# Editing a minibinder against a Pirellulaceae response regulator receiver protein

The target is a response regulator receiver protein from Pirellulaceae.

Target sequence: MGFGLMGQSFAVLSPVPLTTANPDKTKTPRLMVVDCDVNFVESQRRVFRPYDVDFLAAFNSKQASWRIATEKPDLIISDTQTLYGDGQNLVQWLQDNAALRRIPVIVASNESDGNETRCQHTQLTADDFVAKPVATDQMRQVVGRYIPLKLKERS

Starting binder, 73 residues: MSIFEKFGKKAKELFKQYGELFSKLFKAFIKAIKSGNKEKAKDILELIEDEFKDFEKYMLKLMEEAKEALENE

Predicted structure:
């Protein structure tokens, strides 16, 4: 099967036909968690440990902005307390860069952060929202909407 | 700003950022140990290990950039 119109839709450009060679070959998705709470970051690393996911952490906005720009994660879980530049939330900050604005963002916040942040930011700027504390299965379900969660050592 | 002054600034920022981060992570590790939660402590050590590998990577990249700058001087 040739590469007729595949140039328009075919992203893997080792001009390999999608027809047969290795349909299961995928890149390991890169999941980033941004949170100043080490316990939360550790817990999320544990949630995704069984899966073939490249886990990245960031504990403040400097680390987050640097690591997002250099590693370009496929999905970011972020708290609401981390602020960038002129007091921007993460989604606003990402919008300033065309290469980064497409990265989906799940906001994870606790109820004590104030309802205005959760309601306005998740409805207007973020792709999804979870309330802390978040159950393991709930976080996996939400994350699975954005990246494939494949168990390690499946073969 | 000269390329070498940029190197010095980047190096200072990197050490400061990771120094603060390692301090925070080790405090969390000790807290987990004192609470008797050895599984959490192990998980935090893995976070520390990951961050150390990233710190090494960024420092080595910064050093390579400085070496290239000296060759083009």

Every structure and binding outcome here is computed, and none comes from a measurement.

## The two binder helices

The first mutant combines K24W in helix 1 with E46Y and D54Q in helix 2, and the predicted verdict is a loss. Neither it nor the starting design docks convincingly, so there are no contacts to explain why.

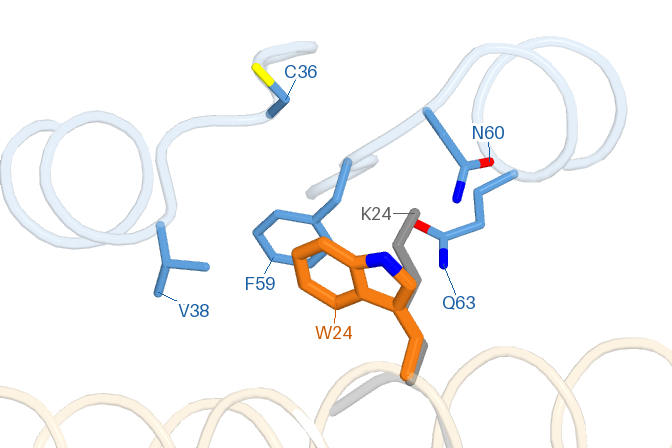
K24W near target C36, V38 and F59, with the old side chain in gray, the new one in orange and target residues in blue. Throughout, dashed lines are the polar contacts of just the one model drawn; some don't hold up in repeat predictions, and the text doesn't count them.

For D43Y, L47M and K57R, all in helix 2, the bottom line is poorer predicted binding. The binder's placement is still too uncertain to interpret.

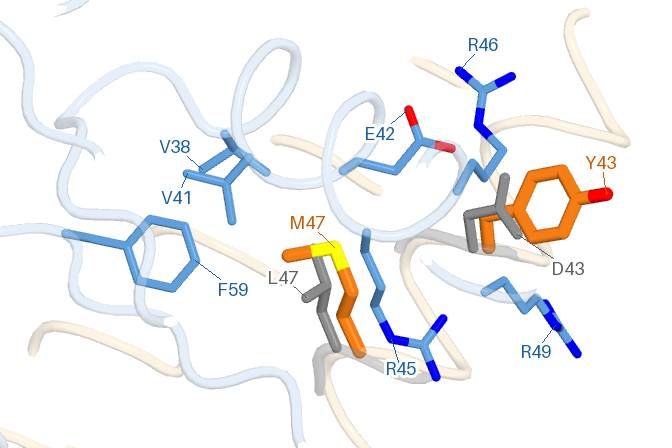
L47M and D43Y near target V41, E42, R45 and R49.

The mutant with L21S, A28M and E46R is modelled as engaging the target less strongly than the parent sequence. It too lacks a reliable binding mode.

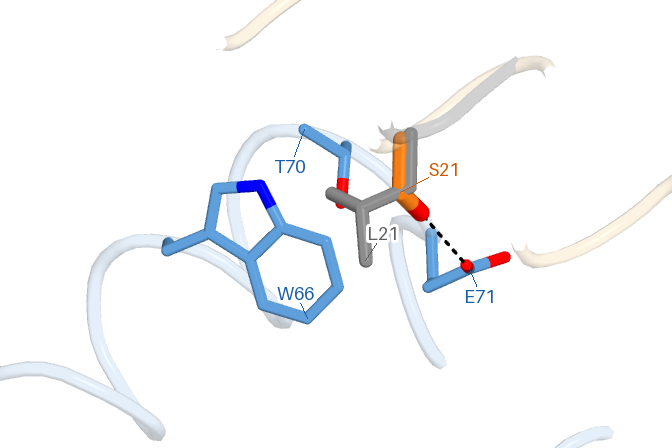
L21S near target W66, T70 and E71, with the old binder overlaid on the new pose.

The verdict on A28N, in helix 1, is reduced predicted binding. Alanine suits a helix better than asparagine does, but no dependable structure shows whether that matters here.

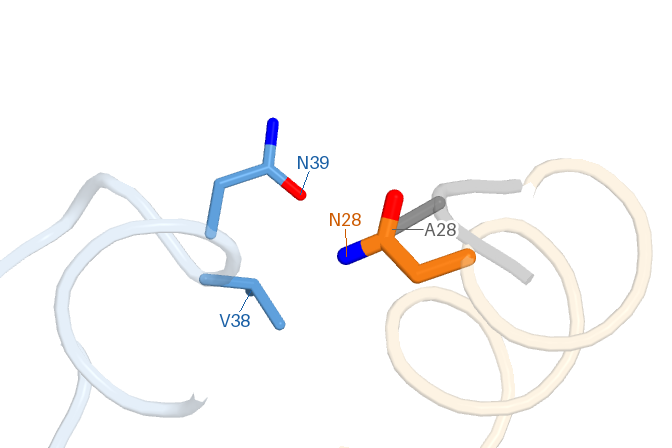
A28N near target V38 and N39.

Together, K10E, L21I and D43N are predicted to enhance affinity, and this mutant becomes the parent sequence. A definite complex now appears. In helix 1, I21 rests against target F59 and Q63, while E10 has no consistent partner. In helix 2, N43 hydrogen bonds to target R45, R49 and both the side chain and backbone of E42. An amide can donate and accept hydrogen bonds, which plausibly suits this mix of charges, though no edit can be credited alone.

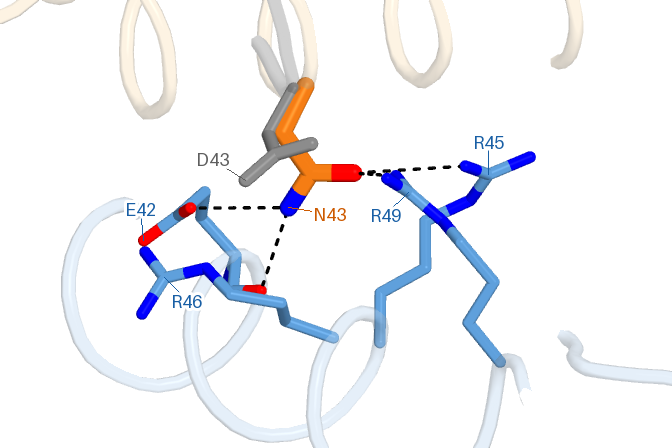
D43N with target E42, R45, R46 and R49.

## The patch around target V38 and F59

Predicted binding by the E13A, L25M and Y58P mutant trails that of the parent sequence. M25 keeps the leucine's contacts with target V38 and F59, but A13 gives up a salt bridge to target K62, and P58 loses the tyrosine's packing on target W66. The binder shifts, parting its K24 from target V38 and its K57 from target E71. Proline may distort helix 2, although any of the edits could contribute.

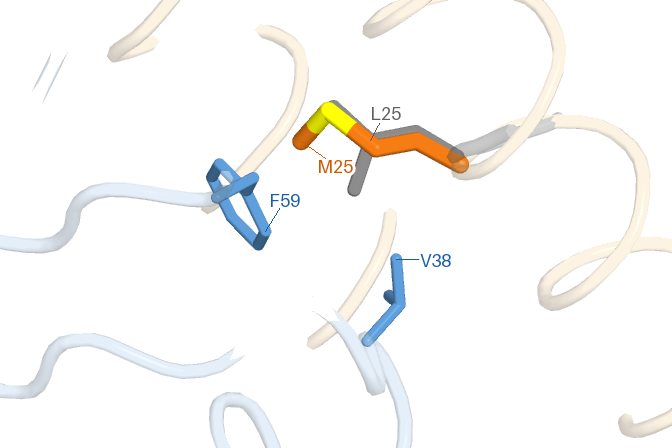
L25M with target V38 and F59, with the old binder overlaid on the new pose.

L25A alone comes out as a predicted loss. Leucine lies against target V38 and F59, and with alanine the complex is no longer well defined. A methyl group is probably too short to cover that hydrophobic patch.

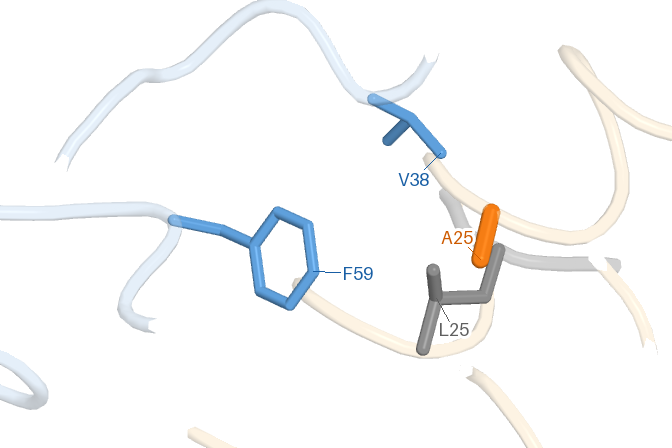
L25A near target V38 and F59.

The bottom line on L25F is much poorer predicted binding. Again the docking becomes unreliable. Taken with the alanine result, this suggests that the space beside target V38 and F59 needs filling but cannot take a rigid aromatic ring.

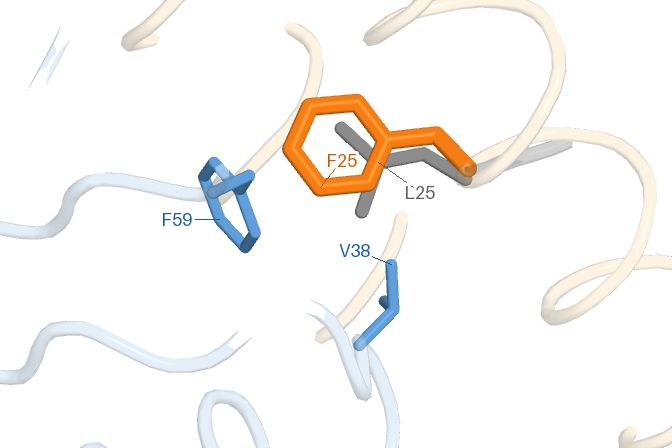
L25F near target V38 and F59.

## The polar surfaces on either side of target F59

With K6E, E51Q and Y58D, the binder is expected to engage the target more strongly than the parent sequence does, so all three edits are kept. Position 6 has no lasting contact before or after. Q51 retains the glutamate's packing on target F59 and hydrogen bond to Q63, but drops its salt bridge to R67. D58 now pairs with that arginine, and adds a hydrogen bond to target W66, which the tyrosine only leaned on. Moving the acid along helix 2 may help, but the edits are not tested separately.

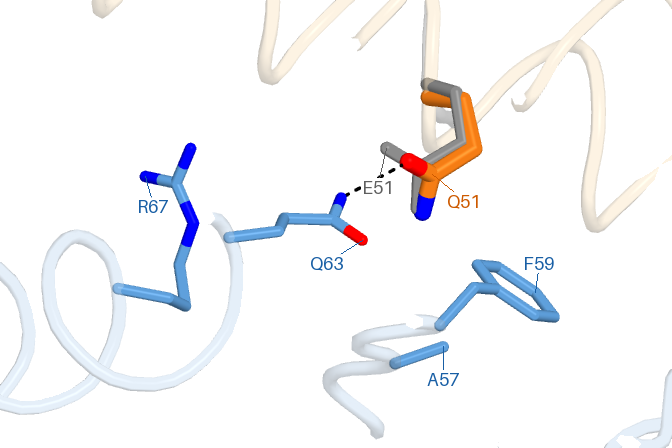
E51Q with target A57, F59, Q63 and R67.

The verdict on I21N is essentially unchanged predicted binding, and isoleucine stays. Asparagine still touches target F59 and turns the packing on Q63 into a hydrogen bond. Elsewhere, binder N43 gains a hydrogen bond to target R45, while binder Y18 loses one to target R67 and binder K24 leaves target V38. These exchanges may roughly cancel.

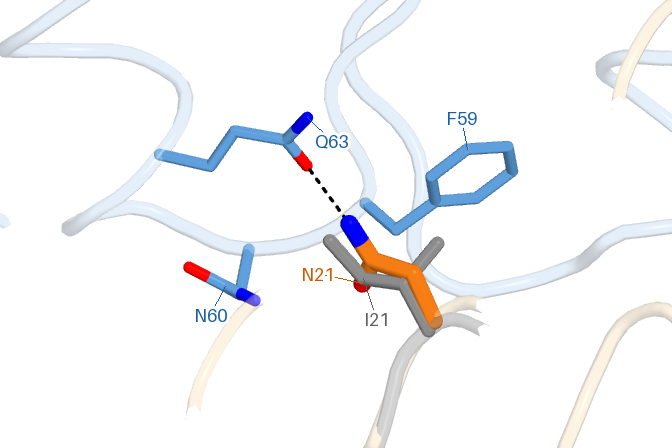
I21N with target F59, N60 and Q63, with the old binder overlaid on the new pose.

The combination of L25W, N43H and K57H sharply reduces computed affinity. No credible complex remains. The edits disturb L25's packing on target V38 and F59, N43's hydrogen bonds to target E42 and R49, and K57's salt bridge to target E71. Given the phenylalanine result, tryptophan is a likely culprit, though the histidines may add to the damage.

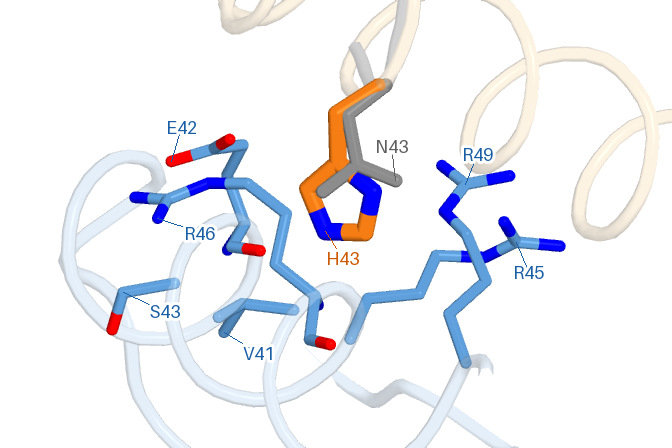
N43H near target E42, R45, R46 and R49, with the mutant overlaid on the earlier design's pose.

## Around target W66 and R67

Predicted binding by the D54G mutant surpasses that of the parent sequence, and the edit is carried forward. The local contacts do not explain this: aspartate forms a salt bridge with target R67, whereas glycine only grazes it. Perhaps removing the side chain lets the helices settle differently. Binder Y18 trades its hydrogen bond to target R67 for packing on Q63, and binder K42 and L47 reach target R49 and F55, respectively. Meanwhile, binder E13 loses its salt bridge to target K62, and binder A28 leaves target V38.

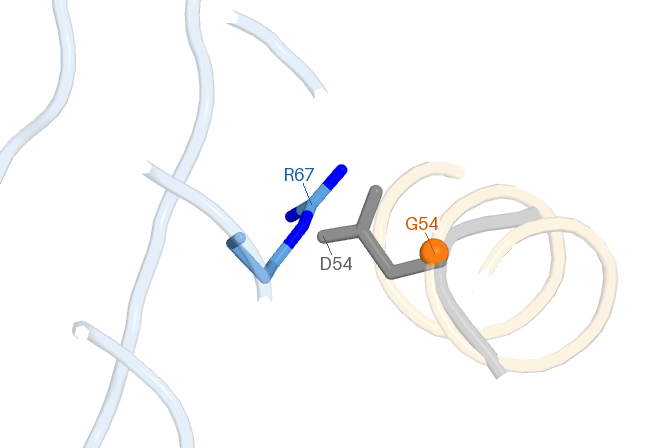
D54G beside target R67, with the old binder overlaid on the new pose.

Q17N, in helix 1, registers as a predicted gain and joins the parent sequence. Both amides hydrogen bond to target N60 and lie against W66, so the cause is not obvious, though the shorter one may do so with less strain. Farther off, binder K61 picks up target T70, while binder N43 and I44 lose packing on target R45 and E42, respectively.

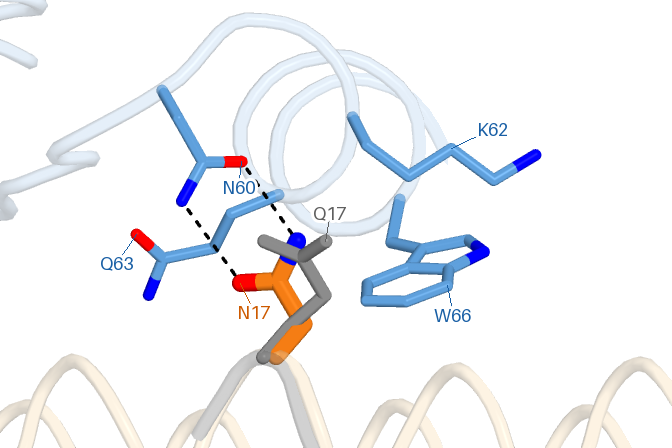
Q17N with target N60, K62, Q63 and W66.

## Helix 2 against target E42, R45 and R49

For E39D, L47I and K57L, the bottom line is little change in predicted binding, and the edits are not kept. Position 39 is marginal with either acid. I47 preserves the leucine's contacts with target V41, E42 and R45, and exchanges F55 for F59. L57 still touches target E71, losing the salt bridge but also removing a positive charge near target R30, which may compensate.

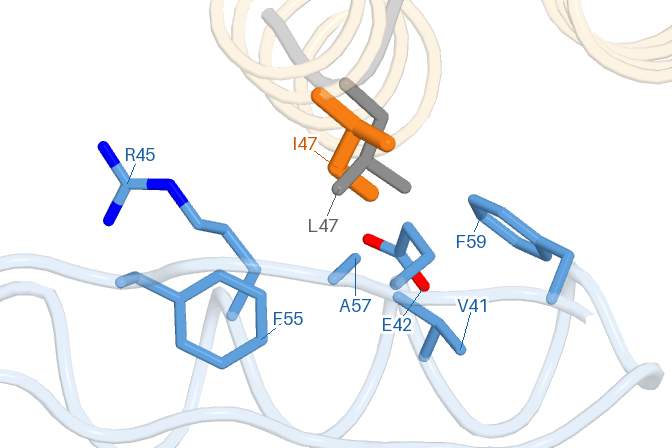
L47I with target V41, E42, R45, F55 and F59.

The E46D mutant is modelled as engaging the target about as strongly as the parent sequence, which stays as it is. Aspartate keeps both salt bridges, to target R45 and R49. Binder residues 46 and 47 stop packing on R45, while binder N43 moves against target R45 and R46. Charge seems to matter more than length here.

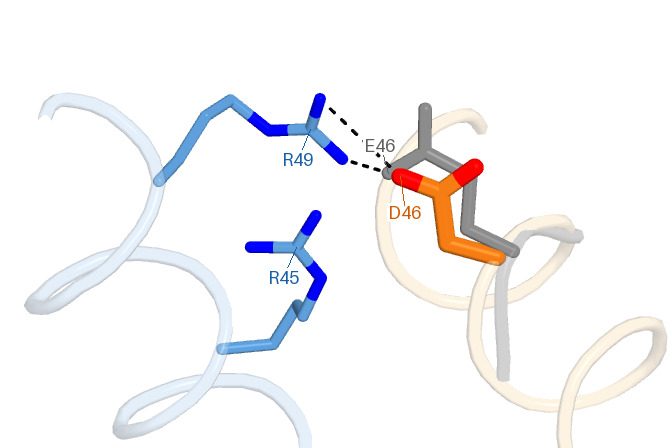
E46D with target R45 and R49, with the old binder overlaid on the new pose.

## From target C36 across to E71

The verdict on I21F is greatly reduced predicted binding. The ring still meets target F59, but touches N60 in place of Q63. Binder K24 loses both its hydrogen bond to the target C36 backbone and its contact with V38, despite new contacts from binder N17 and N43. Since asparagine is tolerated at position 21, bulk is the likely problem, perhaps pushing helix 1 out of place.

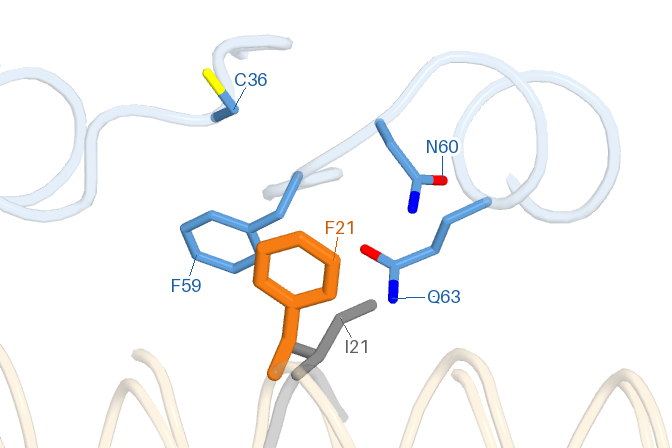
I21F with target C36, F59, N60 and Q63.

K24R is predicted to be about neutral for affinity, and lysine is retained. Arginine keeps the hydrogen bond to the target C36 backbone but no longer lies against V38, suggesting that either long donor will serve.

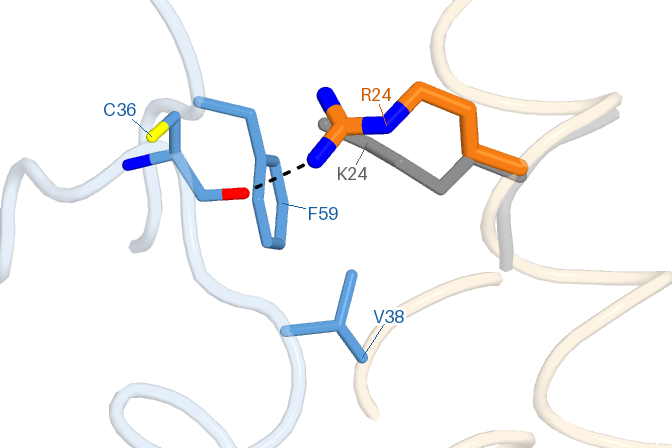
K24R with target C36, V38 and F59.

Predicted binding by the N43D, D50M and K57W mutant falls far behind that of the parent sequence. D43 forms salt bridges with target R46 and R49, but puts a negative charge beside E42. M50 packs along target F55, L56 and A57, giving up the aspartate's hydrogen bond to the A57 backbone and salt bridge to R67. W57 leaves target E71 for L13 and T70. The new hydrophobic contacts apparently fail to repay the lost polar ones, though the blame cannot be divided.

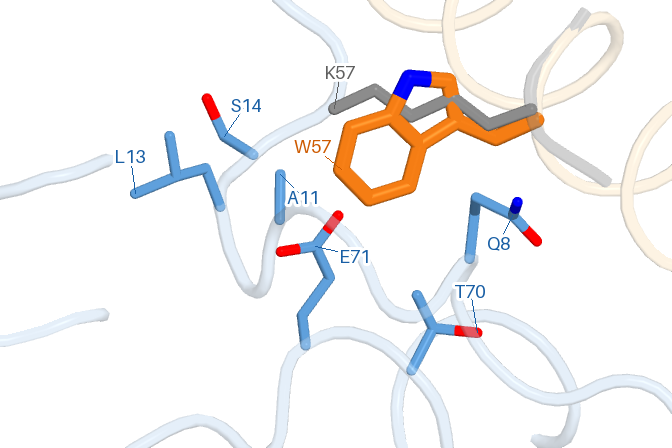
K57W near target L13, T70 and E71, with the old binder overlaid on the new pose.

## What this target wants from a binder

The best design is the Q17N mutant, which also carries K6E, K10E, L21I, D43N, E51Q, D54G and Y58D. It has a confidently modelled interface and is predicted to bind far better than the starting design.

Final sequence: MSIFEEFGKEAKELFKNYGEIFSKLFKAFIKAIKSGNKEKAKNILELIEDQFKGFEKDMLKLMEEAKEALENE

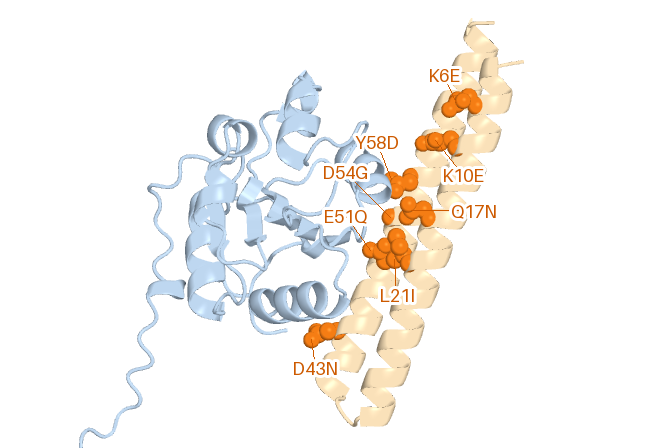
The final complex, with the target in pale blue, the binder in pale orange and side chains that differ from the start as orange spheres.

On helix 1, the predictions favor leucine at 25 against target V38 and F59, a compact isoleucine or asparagine at 21, and lysine or arginine at 24 to reach the target C36 backbone. Asparagine is preferred to glutamine at 17, beside target N60. Binder E10, E13, L14, N17 and Y18 gather around target W66, with E10 now also pairing with target K62.

On helix 2, they favor an acid at 46 for target R45 and R49, an aliphatic residue at 47 near target V41, and glycine over aspartate at 54. The best model also has N43 hydrogen bonded to target E42 and R49, D50 and Q51 to the target A57 backbone, and D58 to target T70, with D50 pairing with target R67. Those choices are tested only alongside other edits.

The predictions argue most clearly against aromatic rings at 21 or 25, and against shrinking 25 to alanine. More tentatively, they discourage proline at 58 and trading the polar contacts of helix 2 for hydrophobic bulk.